The target is ribosomal RNA small subunit methyltransferase D from Gammaproteobacteria, an enzyme that methylates 16S rRNA. The site is a partly hydrophobic loop and its surroundings, including several arginines.

Target sequence: MSRRPRGRRNPPARRRPPGVESTLRIIGGDWRGRRLPVTVADGLRPTPERVRETLFNWLAPRILGARCLDLFAGTGALGIEALSRGAAHVQFVDSDRQAIASIRDTLSTLDATDRATLTLGDALRVSIAAPAPELVFIDPPFARHLHGEALDAIFAMLAPHARVYLEYPAAEAAAIQSLLAGRARVLREKRAGQVGYCLAQPARDGEDNGRP

Starting minibinder, 93 residues: SKEELIKKLLDLFFEKAKKNFNLSEEELEEIKNLFKEFLEEVDEETVDDFLYGLSRNKREGLKAIGVFEDVEVVKDNESFKKAYKILKSKVKR

Structure prediction before any mutation:
């Protein structure tokens, strides 16, 4: 009975273990249109293409030569897109060894390992590579509710005029806004299905957020 | 203010245009006016982003204005498209 073409591809109805086929499409920049194999860890999902496209449209004026931090790198989709668009350097942080290995393989394929730092470790305790990052991507596992702690961990280490991207469940947008109040000014905000996301400017020490 | 940011960005853009493109004084004035029209249509945060990106950009030739490539507000703006066409035809080489 298993004469279906899908039977030839192994029981495709079962979920694949982490590390099986997925592809990352690079949307813009020098690697536009490249499709790269990536390892999808259990419970890890890349930022949707629509969200990445919008984010990098927001960042287009600032991305050239920028130093970036992909704090919960996952597949590395955000950091890799940043490199394609002309970022000078991306530090990728993830606690999952398989995620870091997959990012390393992708960077090797792109001949871009000299523009990246791969850090296997806890995002909340990471050593940030110098010089300080100008763009930070914060897309933690949603079930862990780590946005506040991530902001606490990195705000003191950012370059002047840095921008911070946050990705979160759309249903939690009000909580994210409350979390950012007094800490950062929201410059852009959008929703794509169940995913909310924003770009924020951290407040300077002792300043009211969002008021010059 | 947005007006102050536009003035700073125009000054920096004009400096880079003179350095990287073979433009007559008339062409420089036309490009400055077209770019000003474009900047008045975008929000203050976008103007600030352009100023930051342009001030950091050390690339030469057409890439001296590469911070405007692939930016959504630029793609459909007629004033910018006209200015870009002039600049592209006048790159110093």

Every structure and binding effect here comes from computed models of the complex, not from measurement.

At the start, the binder's helix 3 lies across the target's Pro61 and Arg62, with helix 4 alongside. Each mutant is compared with the reference, meaning the best design so far.

The first mutant is K16M/E60Q/A64I/E72Y. The binder's Lys16 (helix 1), Glu60 (a loop) and Ala64 (helix 4) have no lasting contacts, while its Glu72 (helix 4) grazes the target's Asn57. With these swaps, predicted binding comes out much stronger, and the mutant becomes the reference. Among the new residues, only Gln60 even brushes the target, at Gly65. Elsewhere, contacts form with the target's Leu187, Arg211 and Pro212, while others with Leu64 and Gly65 lapse. The benefit may be indirect, and no single swap can be credited.

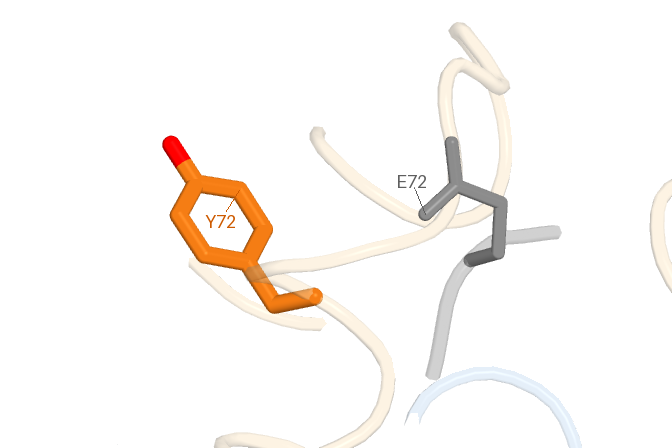
E72Y, with the old binder laid onto the new pose, the old side chain gray and the new orange; target residues, blue in close-ups, are too distant to draw. The close-ups each come from a single predicted structure, whose polar contacts are dashed; the text counts only contacts that most of the models share.

D49W replaces a helix 3 aspartate that rests against the target's Pro61 and Arg62 and forms salt bridges with Arg62 and Arg163. Grafting it onto the reference greatly loosens the predicted grip. No reliable pose emerges, plausibly because a bulky, neutral ring cannot stand in for a carboxylate between arginines.

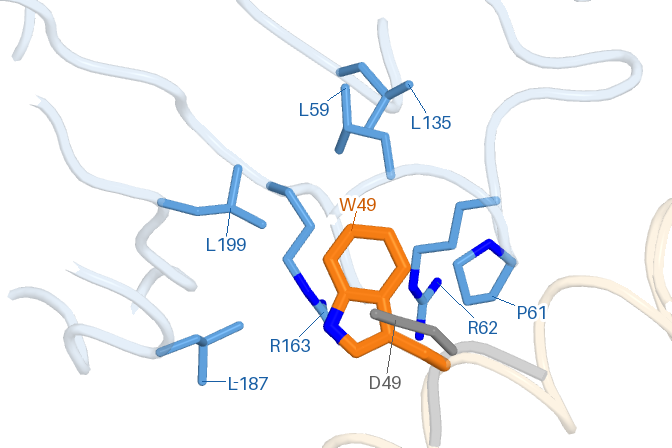
D49W among target residues including Pro61, Arg62 and Arg163.

The next swap is L5K, at a helix 1 leucine that skims the target's Arg211, and it appears to impair modeled binding. Lys5 finds no steady partner. The binder's Asp48 also loses its salt bridges and its Tyr52 leaves the target's Pro212, suggesting a knock-on effect on helix 3.

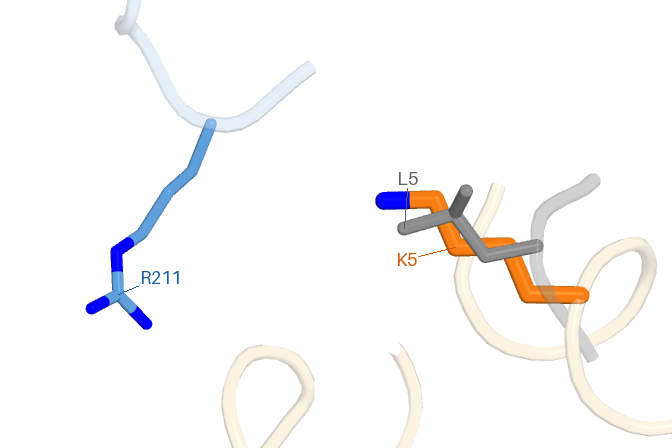
L5K beside the target's Arg211.

In F50L/R56F/N57A/V91A, the first three swaps fall on helix 3. Phe50 touches the target's Pro61, Arg56 pairs with the target's Glu134 and hydrogen-bonds to its loop backbone, and the binder's Asn57 bonds to the target backbone at Leu64. Val91, in the binder's tail, has no steady contact. Once these swaps are introduced, the predicted interaction weakens sharply. The binder has no dependable placement; lost polar anchors are a possible cause, but the effects cannot be separated.

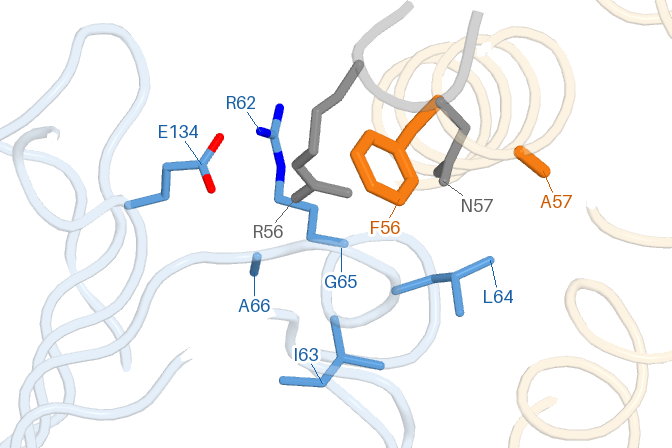
R56F and N57A near the target's Arg62, Leu64, Gly65 and Glu134.

Q60K changes the loop glutamine that brushes the target's Gly65. With lysine there, computed binding comes out weaker than for the reference. Lys60 makes no stable contact. Positive charge may be unwelcome near this site's arginines, though the contacts explain little.

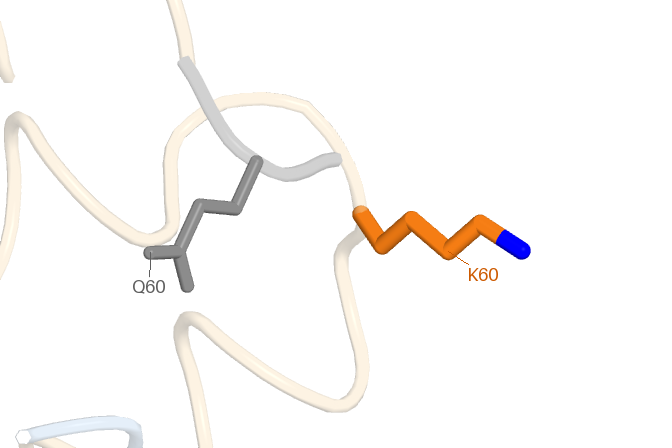
Q60K, with the old binder laid onto the new pose and no target residue near enough to draw.

Y52R removes a helix 3 tyrosine that lies against the target's Arg62, His161 and Pro212 and hydrogen-bonds to its Glu134. Adding this swap loosens the modeled grip considerably. Arg52 still touches His161 but loses the hydrogen bond and sits close to the target's Arg62, where like charges probably repel.

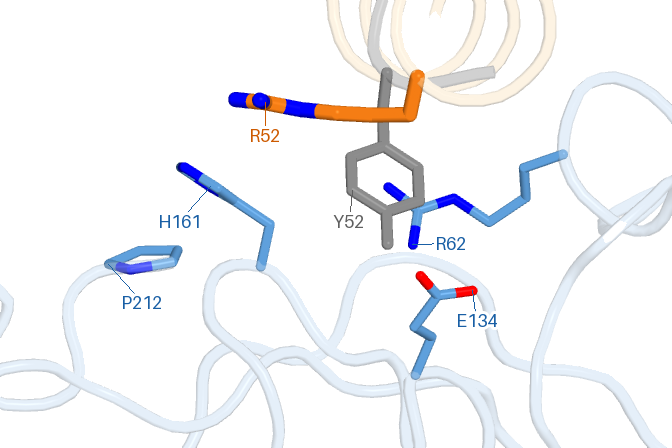
Y52R with the target's Arg62, Glu134, His161 and Pro212.

V74I enlarges a helix 4 valine that leans on the target's Asn57. In the model, it appears to impair binding severely. Ile74 loses that contact and the pose shifts: the binder's Ile64 reaches the target's Leu64, but its Val67 and Val71 leave Pro61. There may be little room for even one more carbon.

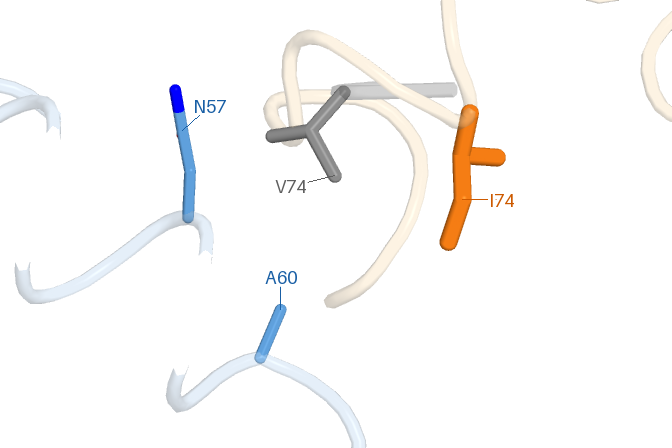
V74I near the target's Asn57 and Ala60.

R56H alters the helix 3 arginine that pairs with the target's Glu134, covers its Gly65 and Ala66, and bonds to its backbone at Arg62 and Leu64. Once histidine is introduced, the computed interaction weakens greatly. His56 keeps none of these contacts, and helix 4 loses packing as the binder moves. Histidine likely lacks the necessary reach and charge.

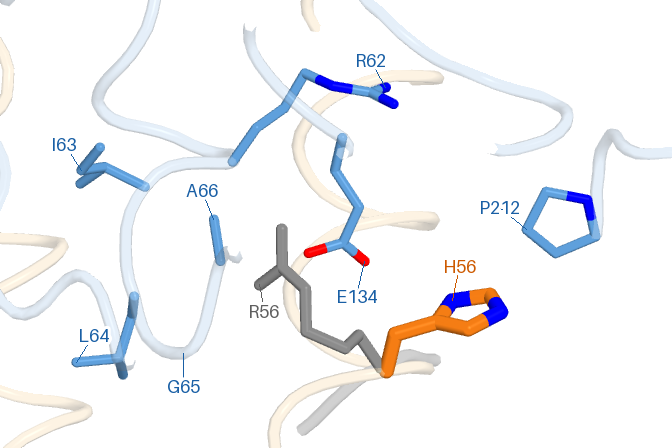
R56H with target residues including Arg62, Leu64, Gly65 and Glu134.

E45V/D49Q/R56V/V74T revisits the binder's Asp49, Arg56 and Val74, and also swaps helix 3's Glu45, which pairs with the target's Arg185 and touches its Leu187. With this set, predicted binding comes out far weaker. The model cannot place the binder with confidence, perhaps because so much charge pairing disappears together.

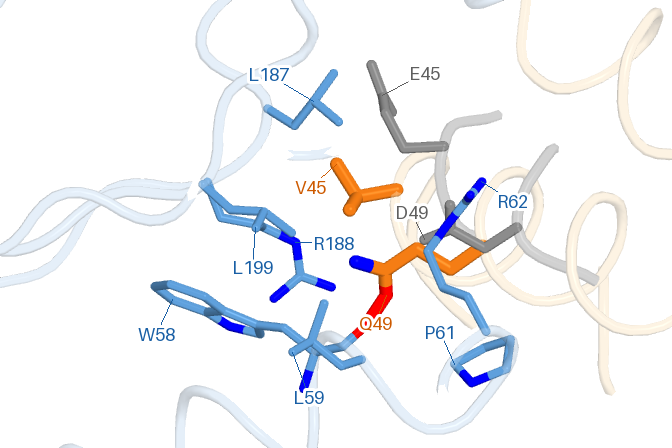
D49Q and E45V near the target's Pro61, Arg62, Leu187 and Arg188.

D70N turns a helix 4 aspartate resting on the target's Ala60 into an amide. Grafting it on greatly improves the predicted grip, making this mutant the new reference. Asn70 keeps Ala60 and adds a hydrogen bond to the backbone of the target's Arg85, although the binder's Tyr52 slips off Pro212. Unlike a carboxylate, an amide can donate a hydrogen bond, which may explain the gain.

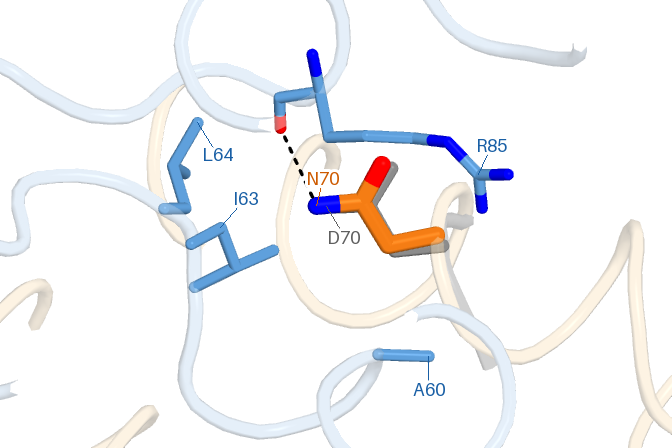
D70N with the target's Ala60, Ile63, Leu64 and Arg85.

Next comes V71E, at a helix 4 valine that covers the target's Ala60 and Pro61. It appears to impair modeled binding badly. Glu71 pairs with the target's Arg32 instead, while the binder's Asn70 loses its hydrogen bond and its Val74 loses contact. A salt bridge seems a poor trade for this hydrophobic fit.

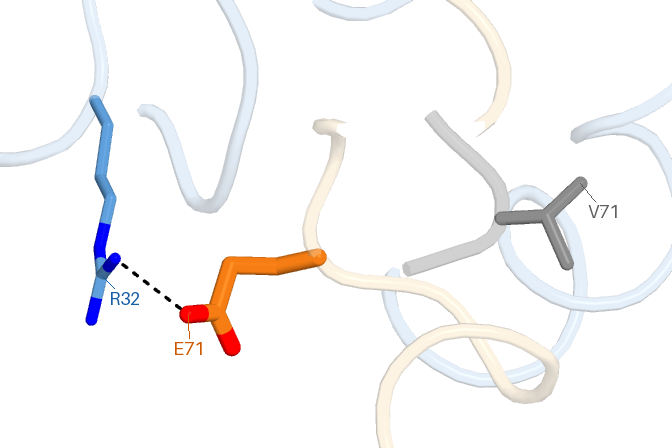
V71E and the target's Arg32, with the old binder laid onto the new pose.

D43N neutralizes the loop aspartate just before helix 3, which pairs with the target's Arg188. Once it is introduced, the predicted interaction weakens drastically. No trustworthy pose remains. Because the side chain's size hardly changes, the charge is probably what matters.

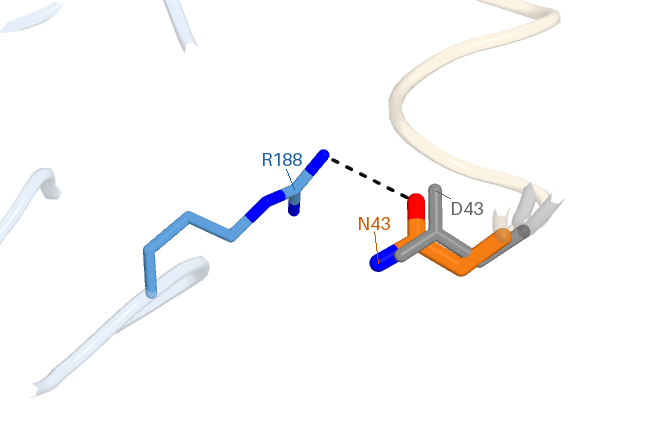
D43N beside the target's Arg188.

D48E/N57A/K63S/N70Q spans helices 3 and 4. The binder's Asp48 pairs with the target's Arg163 and Arg211, its Asn57 holds the target's Leu64, its Lys63 grazes that leucine, and its Asn70 meets the target's Ala60 and Arg85. With these swaps, computed binding comes out about equal, so the reference stays. Glu48 keeps only Arg163, Ala57 and Ser63 lose touch, and Gln70 settles against the target's Ile63 and Arg85. New contacts from the binder's Gln60 and Leu62 to the target loop may offset the losses.

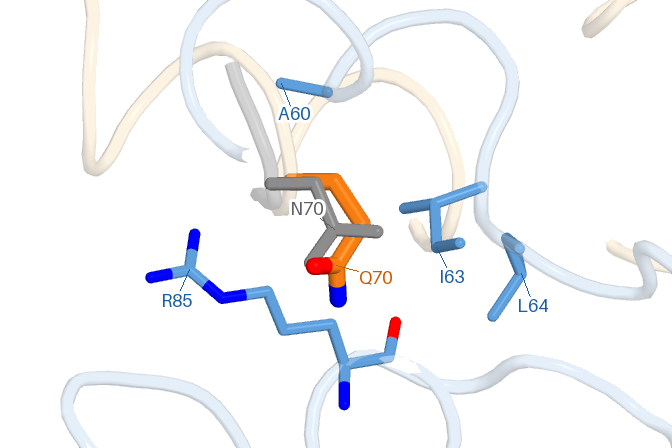
N70Q with the target's Ala60, Ile63, Leu64 and Arg85.

D49S/R56H/N70Q/V73E swaps the binder's partners for the target's Arg62 and Arg163, Glu134, and Arg85, plus helix 4's Val73, which has no steady partner. Grafting the set onto the reference loosens the expected grip substantially. In a shifted pose, Ser49 hydrogen-bonds to Arg62 but forms no salt bridge, His56 disengages, and Gln70 only skims the target's Asn57. R56H was costly alone and probably contributes.

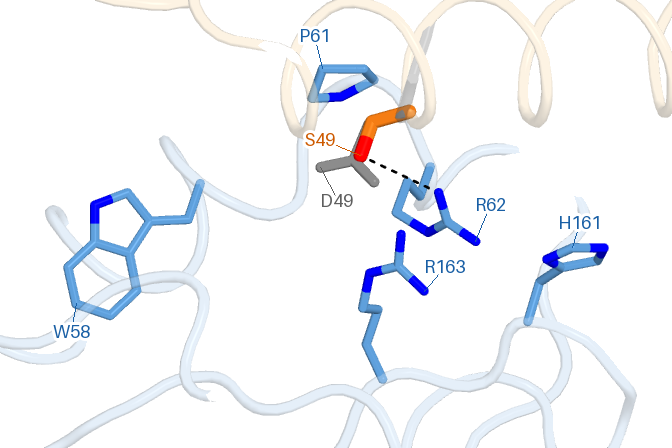
D49S among target residues including Pro61, Arg62 and Arg163.

Modeled next is D49H, which changes only the aspartate bridging the target's Arg62 and Arg163. It is predicted to impair binding heavily. His49 retains the packing and hydrogen-bonds to the target's Arg163 and Trp58 backbone, but the salt bridges are gone. As with tryptophan, glutamine and serine here, the missing negative charge is a likely problem.

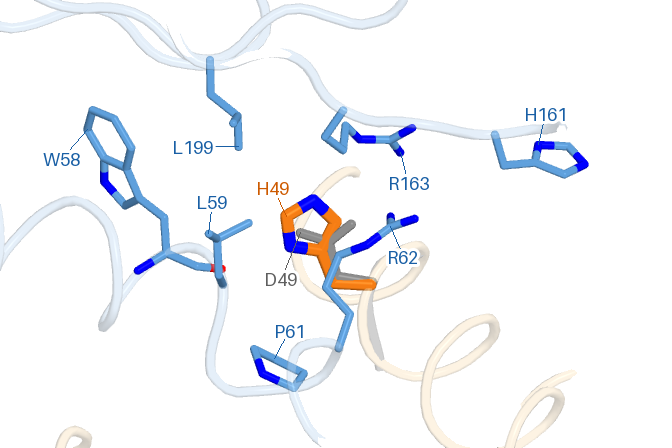
D49H with target residues including Trp58, Pro61, Arg62 and Arg163.

N57Y replaces the binder's helix 3 asparagine that nestles against the target's Leu64 and bonds to its backbone. Once tyrosine is introduced, the modeled interaction weakens greatly. Tyr57 touches Leu64 without the hydrogen bond, and the pose shifts, detaching the binder's Asn70. Since alanine was tolerated in one combination, bulk may matter more than the lost bond.

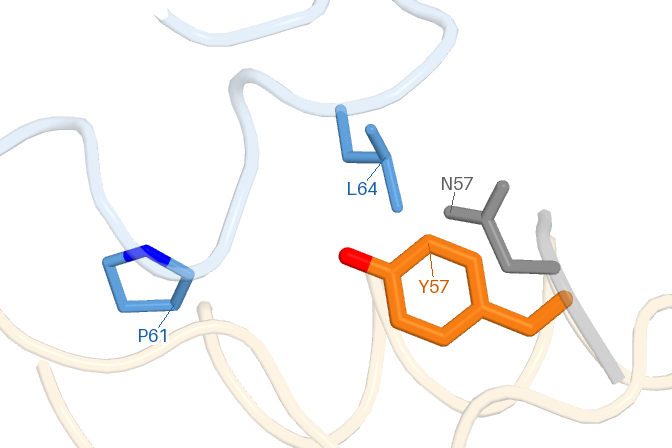
N57Y near the target's Pro61 and Leu64.

L5K/E45R/D48Q/N70H changes the binder's Leu5, now without steady contact, along with Glu45 on the target's Leu187, Asp48 at the target's Arg163 and Arg211, and Asn70 at the target's Ala60 and Arg85. With these swaps, predicted binding comes out far weaker. No convincing pose forms. Trading acids for neutral or basic residues plausibly suits these arginines poorly, though no swap can be singled out.

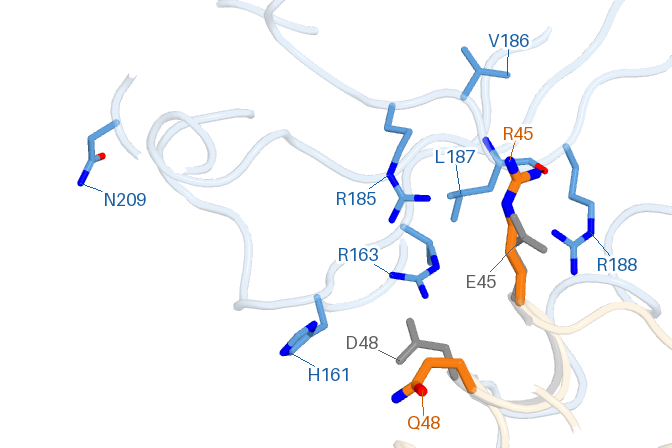
E45R and D48Q near the target's Arg163, Arg185, Leu187 and Arg188.

The best design overall carries K16M/E60Q/A64I/D70N/E72Y. It has a confidently modeled interface and is predicted to bind far better than the start.

Final sequence: SKEELIKKLLDLFFEMAKKNFNLSEEELEEIKNLFKEFLEEVDEETVDDFLYGLSRNKRQGLKIIGVFENVYVVKDNESFKKAYKILKSKVKR

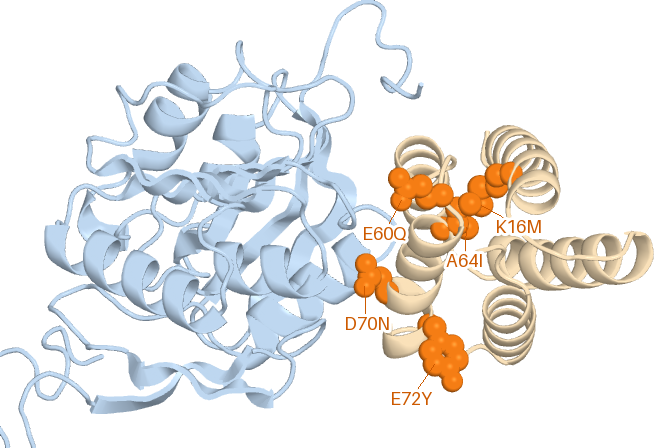
The final complex, with the target pale blue, the binder pale orange and side chains that differ from the start as orange spheres.

The predictions favor a binder that meets this target's arginines with acids: Asp43 for Arg188, Asp49 for Arg62 and Arg163, and aspartate or perhaps glutamate at position 48. They also favor the binder's Tyr52 and long, charged Arg56, both reaching the target's Glu134.

Around the target's Asn57, Ala60, Pro61 and Leu64, the models prefer close nonpolar packing from the binder's Phe50, Val67, Val71 and Val74, although Phe50 is never swapped alone and Val67 not at all. Small amides at binder positions 57 and 70 bond to the target backbone, with Asn70 the clearest single gain. The changes to avoid, by these predictions, are neutralizing binder position 43 or 49, shortening Arg56, adding positive charge at 5, 52 or 60, putting an acid at 71, and adding bulk at 57 or 74.